# A Helical Minibinder Against a Bacterial Acetyltransferase

The target is an acetyltransferase from an Erysipelotrichia bacterium, and the sequence used may represent one domain of it.

Target sequence: MKDLVIIGAGGFGREVAEYVRVINEETPTWNFLGFIDDDKAETPEGYKILGNLDYLLGLKEKPYFAIAIANSVAREKIANRCLEAQMQAATIIHPTTLIGPNCEIGEGCIICRNCHLTTNVKIGKFNIINGRCSIGHDAVMGDYCSMMTSALIGGETNIGNHNYFGLRCTMINLIDTCDHCTFGACACIVKDTTEPGTYVGVPAKKIKPWLGNE

The starting design, a 72-residue minibinder: SALEAEMNALKAEAQGLIRQAESTGKESKQDAENFFRAIDLLYDNILDDEDIMVFIYILRNMIAYLKEVRDS

In silico complex, binder last:
């Protein structure tokens, strides 16, 4: 089994630790050592918080890492530090998620329960796909995207980097997005996005620009 | 169910408004097709009552938008 730490001990991180337990029950894969977190709060479940990121990077023998932080800018900064230290990223996929033929999933992705990547779906690295999400056929997604629970992306879409899909948002087929788009909860995206920013409503419209630090 | 009946009524109303918006030139043919695709995608992915409730929310907002476009 491979040694694993989860970076981020918030609510989502604790859910990912449960995914690791379920994975191991089906096929022993991960030796979960504990969390890496800057805060010194203990988890209600009794999971160990081993130390902060500097503690992790100082280990003589480094484990695999998963980053359970939904903020994509923060996730990228942490990923870059771990990769510069020659660490290996873990990809965590809940066993209930269906991955169709010819799909490609980059390093460091976390795919939660009951998702469906249908066929010929290609997603880059360090994406977070939360529970009950669907990604349609032939979709291409970049790096550091976040899909919140029950988000639905149609087929033949081309999603940039650092895209955030809020709870239950819907994107139709044949949509291209640029980098740094945020889609509000329940938004219905029916046109390409050519400008970074926040899009909300039905149909989704840009309500503010991306300011470069989100 | 009452929830399914409301959903079906709103779906039909939205589809009617989309066809009207296209025929009067308020929405392009492509924009009308995109709205129909959104409706079909959401409908085809219903698994439970929570999905129906979200679909109803989306349909109501789409209807409000289409009525505003019609009346402008």
């Amino acid at each position: 089994m491979k040694d694993l730490v989860i970076i981020g001990a918030g609510g989502f991180g604790r859910e990912v630790a449960e995914y690791v337990r379920v994975i191991n029950e089906e096929t022993p894969t991960w030796n979960f050592l504990g969390f890496i977190d800057d805060d010194k709060a203990e988890t209600p479940e009794g999971y160990k918080i081993l130390g902060n990121l500097d503690y992790l990077l100082g280990l003589k023998e480094k484990p695999y890492f998963a980053i359970a932080i939904a903020n994509s800018v923060a996730r990228e900064k942490i990923a870059n530090r771990c990769l510069e230290a020659q660490m290996q990223a873990a990809t965590i996929i809940h066993p209930t998620t269906l991955i169709g033929p010819n799909c490609e999933i980059g390093e460091g992705c976390i795919i939660c329960r009951n998702c469906h990547l249908t066929t010929n779906v290609k997603i880059g690295k360090f994406n977070i796909i939360n529970g009950r999400c669907s990604i349609g056929h032939d979709a291409v997604m970049g790096d550091y995207c976040s899909m919140m629970t029950s988000a639905l992306i149609g087929g033949e879409t081309n999603i940039g980097n650092h895209n955030y899909f809020g709870l239950r948002c819907t994107m139709i087929n044949l949509i291209d997005t640029c980098d740094h788009c945020t889609f509000g909860a329940c938004a219905c995206i029916v046109k390409d996005t050519t400008e970074p920013g926040t899009y909300v409503g039905v149909p989704a419209k840009k309500i503010k620009p991306w300011l470069g630090n989100e | 169910s009452a929830l399914e009946a409301e959903m079906n009524a709103l779906k039909a109303e939205a589809q009617g408004l989309i066809r009207q918006a296209e025929s009067t030139g308020k929405e392009s043919k492509q924009d009308a097709e995109n709205f129909f695709r959104a409706i079909d995608l959401l409908y085809d992915n219903i698994l439970d009552d929570e999905d129906i409730m979200v679909f109803i929310y989306i349909l109501r907002n789409m209807i409000a938008y289409l009525k505003e476009v019609r009346d402008s």

The binder meets the target with its second and third helices. On helix 2, Phe35, Leu41 and Leu42 rest against target Pro203, Leu152 and Thr170, respectively. Binder Asn34 hydrogen-bonds to the backbone of target Val190, and binder Asp31 forms a salt bridge with target Lys191.

On helix 3, Tyr57 meets target Cys186, Tyr65 meets target Pro203, and Ile58, Asn61 and Met62 gather around target Val202. The binder's Asp48, Glu50 and Asp51 pair with target Arg132, the latter two also reaching target Arg168.

All structures here are computational predictions, and every outcome is calculated from their interfaces rather than measured. Each design mutates the incumbent, the best design so far.

## M62I

With M62I, in helix 3, predicted affinity falls. Met62 lies against target Val202, but the mutant cannot be placed reliably, so its contacts are unknown. Isoleucine is also hydrophobic, yet its shorter, β-branched side chain may fit less well than flexible methionine. The starting design remains the incumbent.

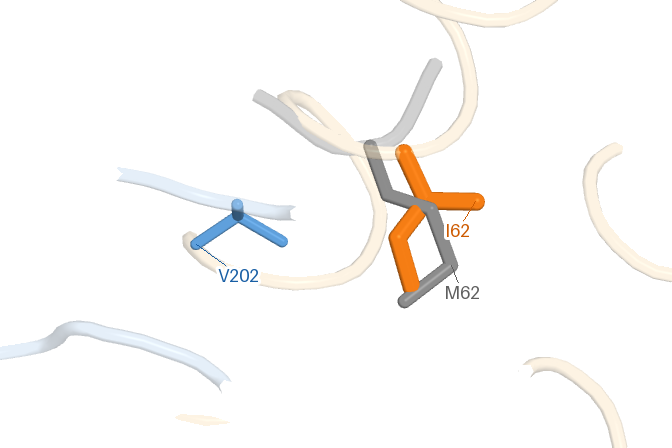
M62I beside target Val202, with the old side chain in gray, the new one in orange and the target in blue. Each close-up shows one of several predicted models, with close polar atoms joined by dashes; the text counts only contacts that most of the models share.

## A38F

The modelled interface deteriorates with A38F, in helix 2. Ala38 only grazes target Ile172, Cys188 and Val190, which suggests some unfilled space. The mutant has no dependable binding geometry, although a rigid aromatic ring may simply be too large or the wrong shape for that space.

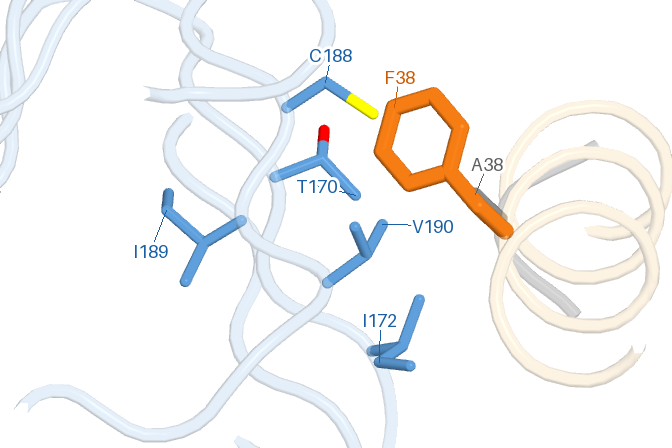
A38F among target Thr170, Ile172, Cys188 and Val190.

## I58F

I58F, in helix 3, lowers predicted affinity. Ile58 makes a hydrophobic contact with target Val202, and with phenylalanine the binder's placement becomes uncertain. The added bulk plausibly keeps the helix from settling against the target.

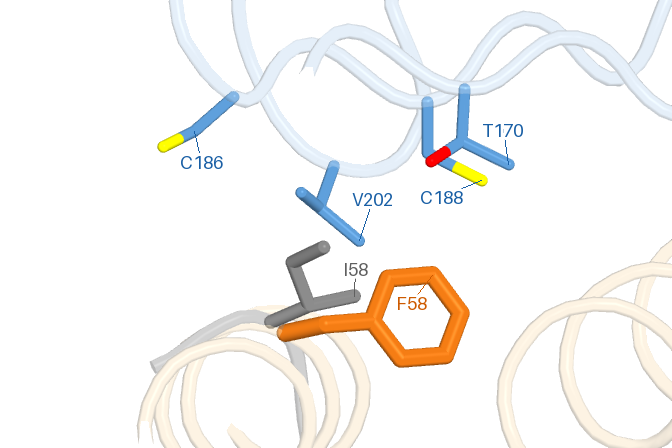
I58F with target Thr170, Cys186, Cys188 and Val202.

## L41F

Predicted affinity is essentially unchanged by L41F, in helix 2. Leu41 contacts target Leu152, while phenylalanine keeps that contact and extends to target Ile153, Gly154 and Thr170. The site accommodates a ring, but touching more residues brings no evident advantage. The incumbent keeps leucine.

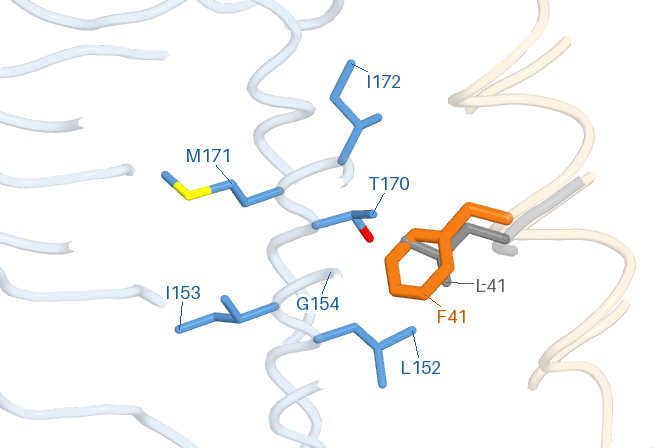
L41F near target Leu152, Ile153, Gly154 and Thr170.

## N45H

With N45H, in helix 2, the modelled interface improves. Both asparagine and histidine lie against target Leu152, and the flat imidazole ring may cover this nonpolar side chain better than a small amide does. The gain comes despite the loss of the salt bridge between binder Asp48 and target Arg132. This design becomes the incumbent.

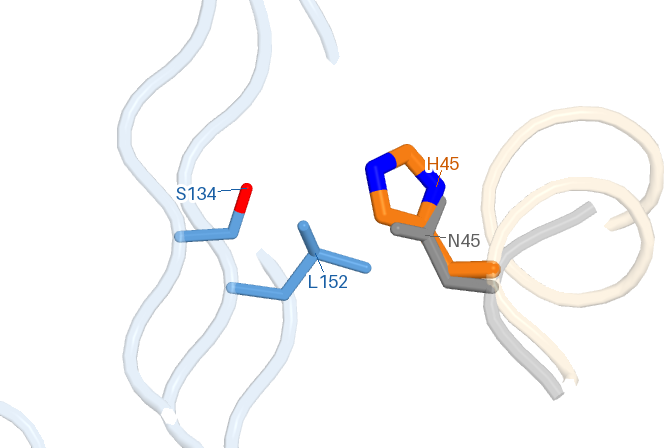
N45H beside target Ser134 and Leu152.

## N8D

N8D, in helix 1, leaves predicted affinity about level. Neither asparagine nor aspartate makes a lasting contact with the target, so the new charge probably lies too far away to matter. The mutation is not retained.

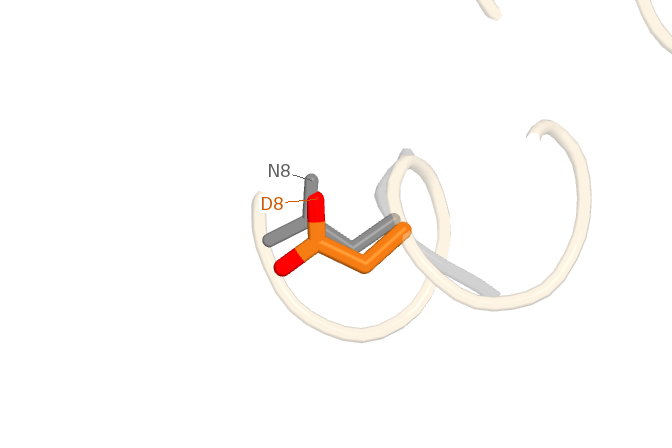
N8D, with no target residue near enough to be drawn.

## F35D

Predicted affinity falls sharply with F35D, in helix 2. Phe35 rests on target Pro203, a common pairing of an aromatic face with a proline ring. The mutant yields no trustworthy arrangement of the complex. Aspartate presumably gives up that packing and brings a charge that is costly to bury.

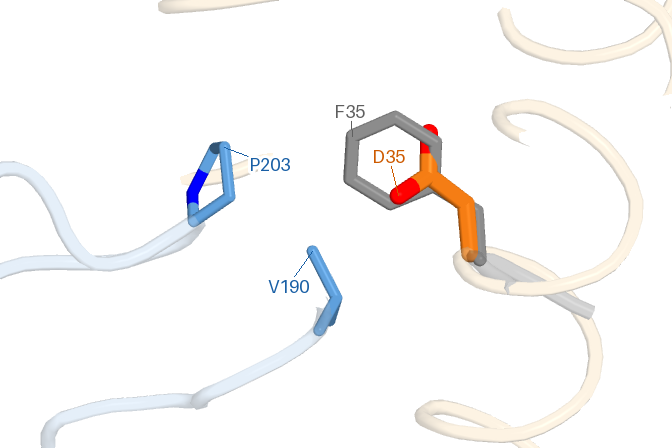
F35D with target Val190 and Pro203.

## N34M

The modelled interface deteriorates greatly with N34M, in helix 2. Asn34 both contacts target Ile172 and hydrogen-bonds to the backbone of target Val190. Methionine has no amide to reproduce that bond, a likely reason for the loss, though the mutant's position is too uncertain to confirm it.

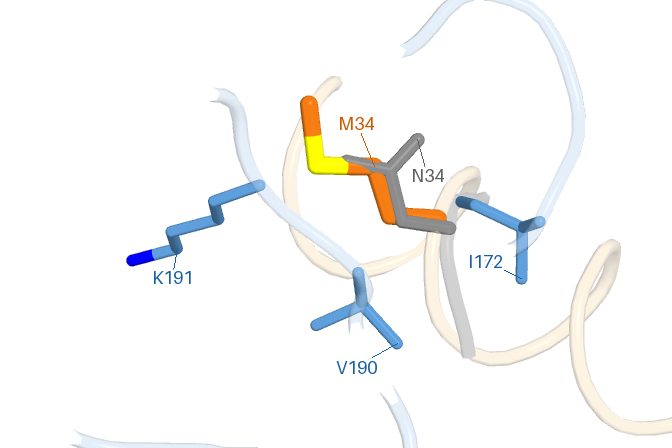
N34M near target Ile172, Val190 and Lys191.

## Y57L

Y57L, in helix 3, brings a large fall in predicted affinity. Tyr57 lies against target Cys186, and aromatic rings often interact favorably with sulfur. No reliable placement emerges with leucine, which may lack the reach or flat surface to cover this site.

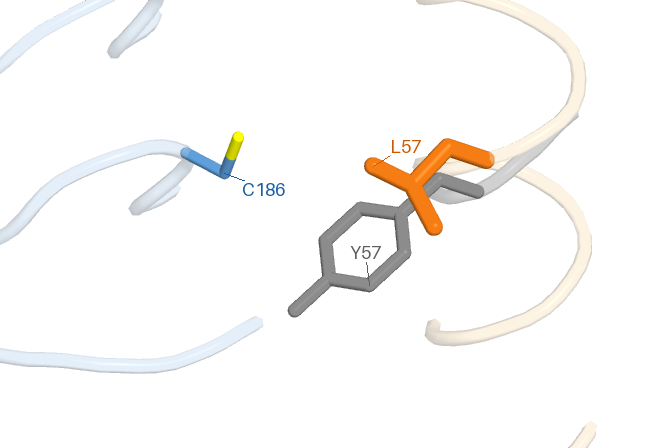
Y57L beside target Cys186.

## N61R

Predicted affinity rises sharply with N61R, in helix 3. Asparagine and arginine both contact target Val202, so the contacts alone do not explain the size of the gain. Arginine's longer aliphatic stem may cover the valine more fully; no new salt bridge appears. The incumbent now carries N45H and N61R.

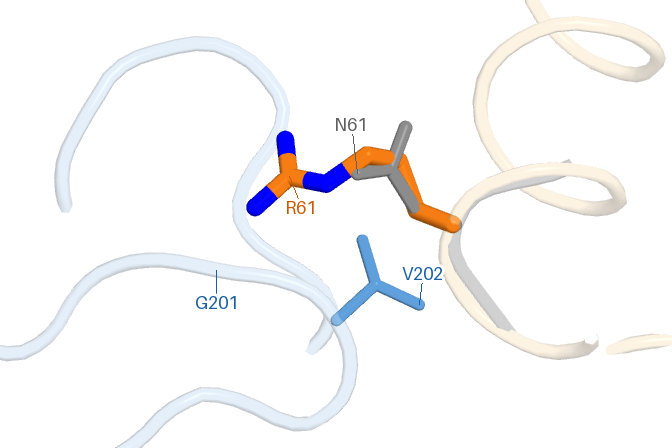
N61R beside target Gly201 and Val202.

## N34F

With N34F, predicted affinity falls steeply. Asn34 engages target Ile172 and the Val190 backbone, whereas the phenylalanine variant cannot be positioned with confidence. As with methionine, a nonpolar side chain seems a poor exchange for the hydrogen bond. Asn34 stays.

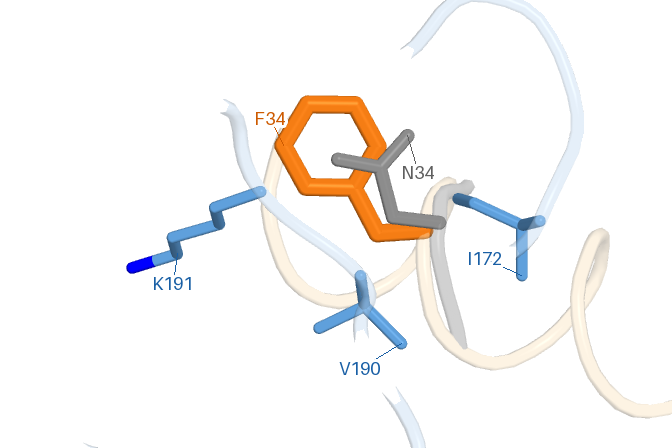
N34F near target Ile172, Val190 and Lys191.

## N34Y

The modelled interface deteriorates severely with N34Y. Tyrosine contacts target Ile172, Val190 and Lys191, and binder Arg37 gains a hydrogen bond to the backbone of target Asn173. However, the bond to the target's Val190 backbone is gone. Methionine, phenylalanine and tyrosine are all larger than asparagine and lack its amide, so compact size, precise hydrogen bonding or both probably matter here.

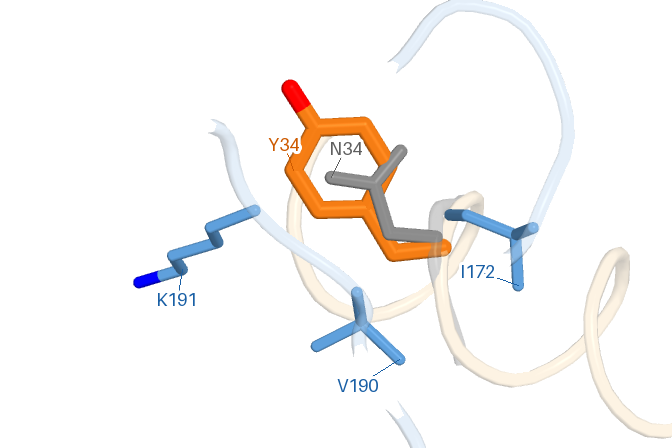
N34Y near target Ile172, Val190 and Lys191.

## A38L

A38L, in helix 2, improves the modelled interface. Where alanine only brushes target Ile172, Cys188 and Val190, leucine nestles against them and against Thr170. Binder Ile58 also gains contact with target Cys188, while binder Met62 loses its contact with target Val202.

The contrast with A38F suggests that this largely nonpolar hollow suits a medium aliphatic side chain better than a rigid ring, although the two mutations are made in different incumbents. A38L is carried forward with N45H and N61R.

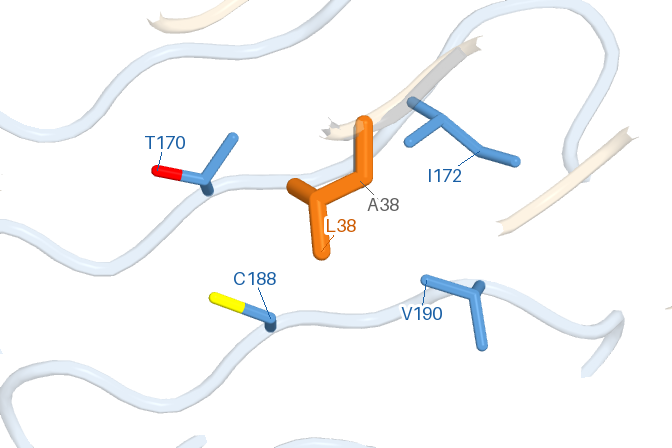
A38L among target Thr170, Ile172, Cys188 and Val190.

## V54E

With V54E, in helix 3, predicted affinity falls greatly. Valine and glutamate both lie against target Arg168, but the new carboxylate forms no salt bridge with it. Glutamate may be partly shielded from water without compensation, or repelled by nearby binder Asp51. Opposite charges need suitable geometry as well as proximity. Val54 is retained.

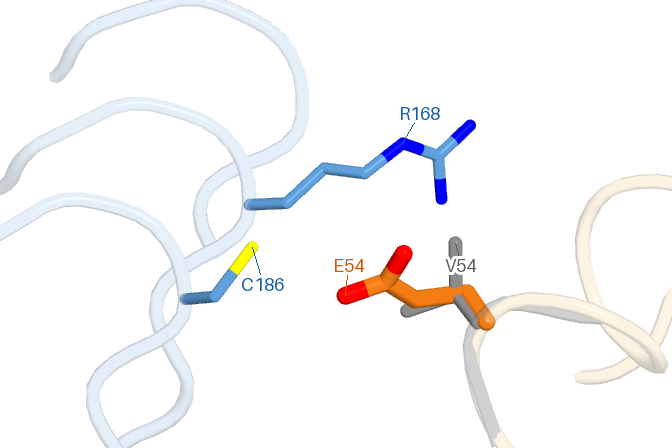
V54E with target Arg168 and Cys186.

## D51W

The modelled interface deteriorates sharply with D51W, in helix 3. In the incumbent, Asp51 forms a salt bridge with target Arg168, whereas tryptophan only skims target Arg132, Ser150 and Arg168. Binder Tyr57 also loses contact with target Cys186. Besides removing a charge pair, the bulky ring may therefore shift the helix. The incumbent stands.

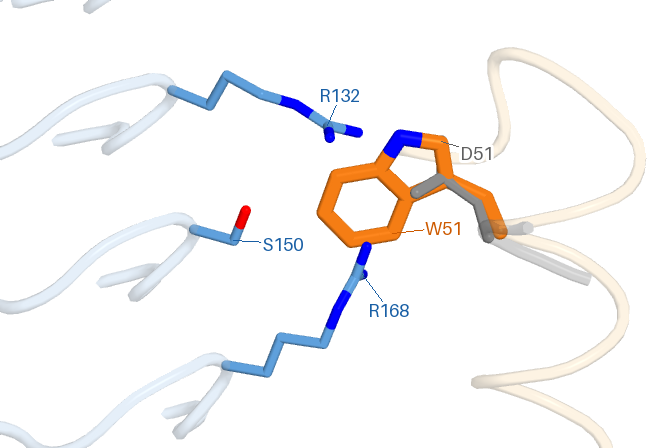
D51W near target Arg132, Ser150 and Arg168.

## The final design: A38L, N45H and N61R

The best design overall combines A38L, N45H and N61R. Its interface is modelled with confidence, and its predicted affinity is far higher than that of the starting design.

Final sequence: SALEAEMNALKAEAQGLIRQAESTGKESKQDAENFFRLIDLLYDHILDDEDIMVFIYILRRMIAYLKEVRDS

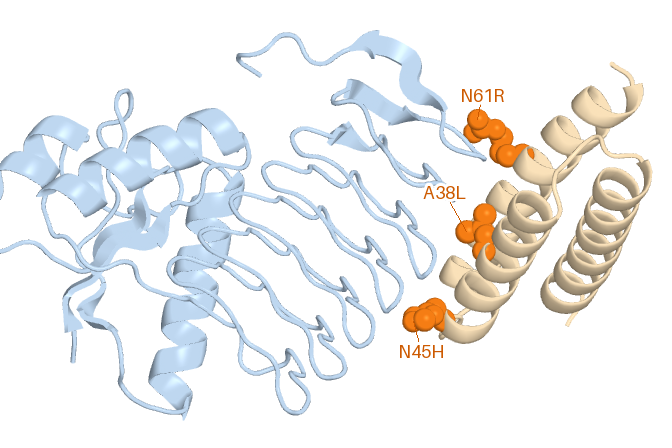
The final complex, with the target in pale blue, the binder in pale orange and the side chains from A38L, N45H and N61R as orange spheres.

## What this target wants from a binder

The predictions favor closely fitted nonpolar packing supported by specific polar contacts. On binder helix 2, they favor a compact amide at position 34 for the backbone of target Val190, phenylalanine at 35 against target Pro203, and leucine at 38 among target Thr170, Ile172, Cys188 and Val190. Against target Leu152, position 41 accepts leucine or phenylalanine, and position 45 does better with histidine than asparagine.

On helix 3, they favor aspartate at 51 and valine at 54 for target Arg168, tyrosine at 57 for target Cys186, and isoleucine at 58 and arginine at 61 for target Val202. Binder Asp31, Leu42 and Tyr65 keep their contacts, though no mutation tests their importance.

The predictions argue against phenylalanine at 38 or 58, acidic residues at the packing positions 35 and 54, and bulky replacements for the polar Asn34 and Asp51. They also disfavor shortening Tyr57 to leucine or exchanging Met62 for isoleucine.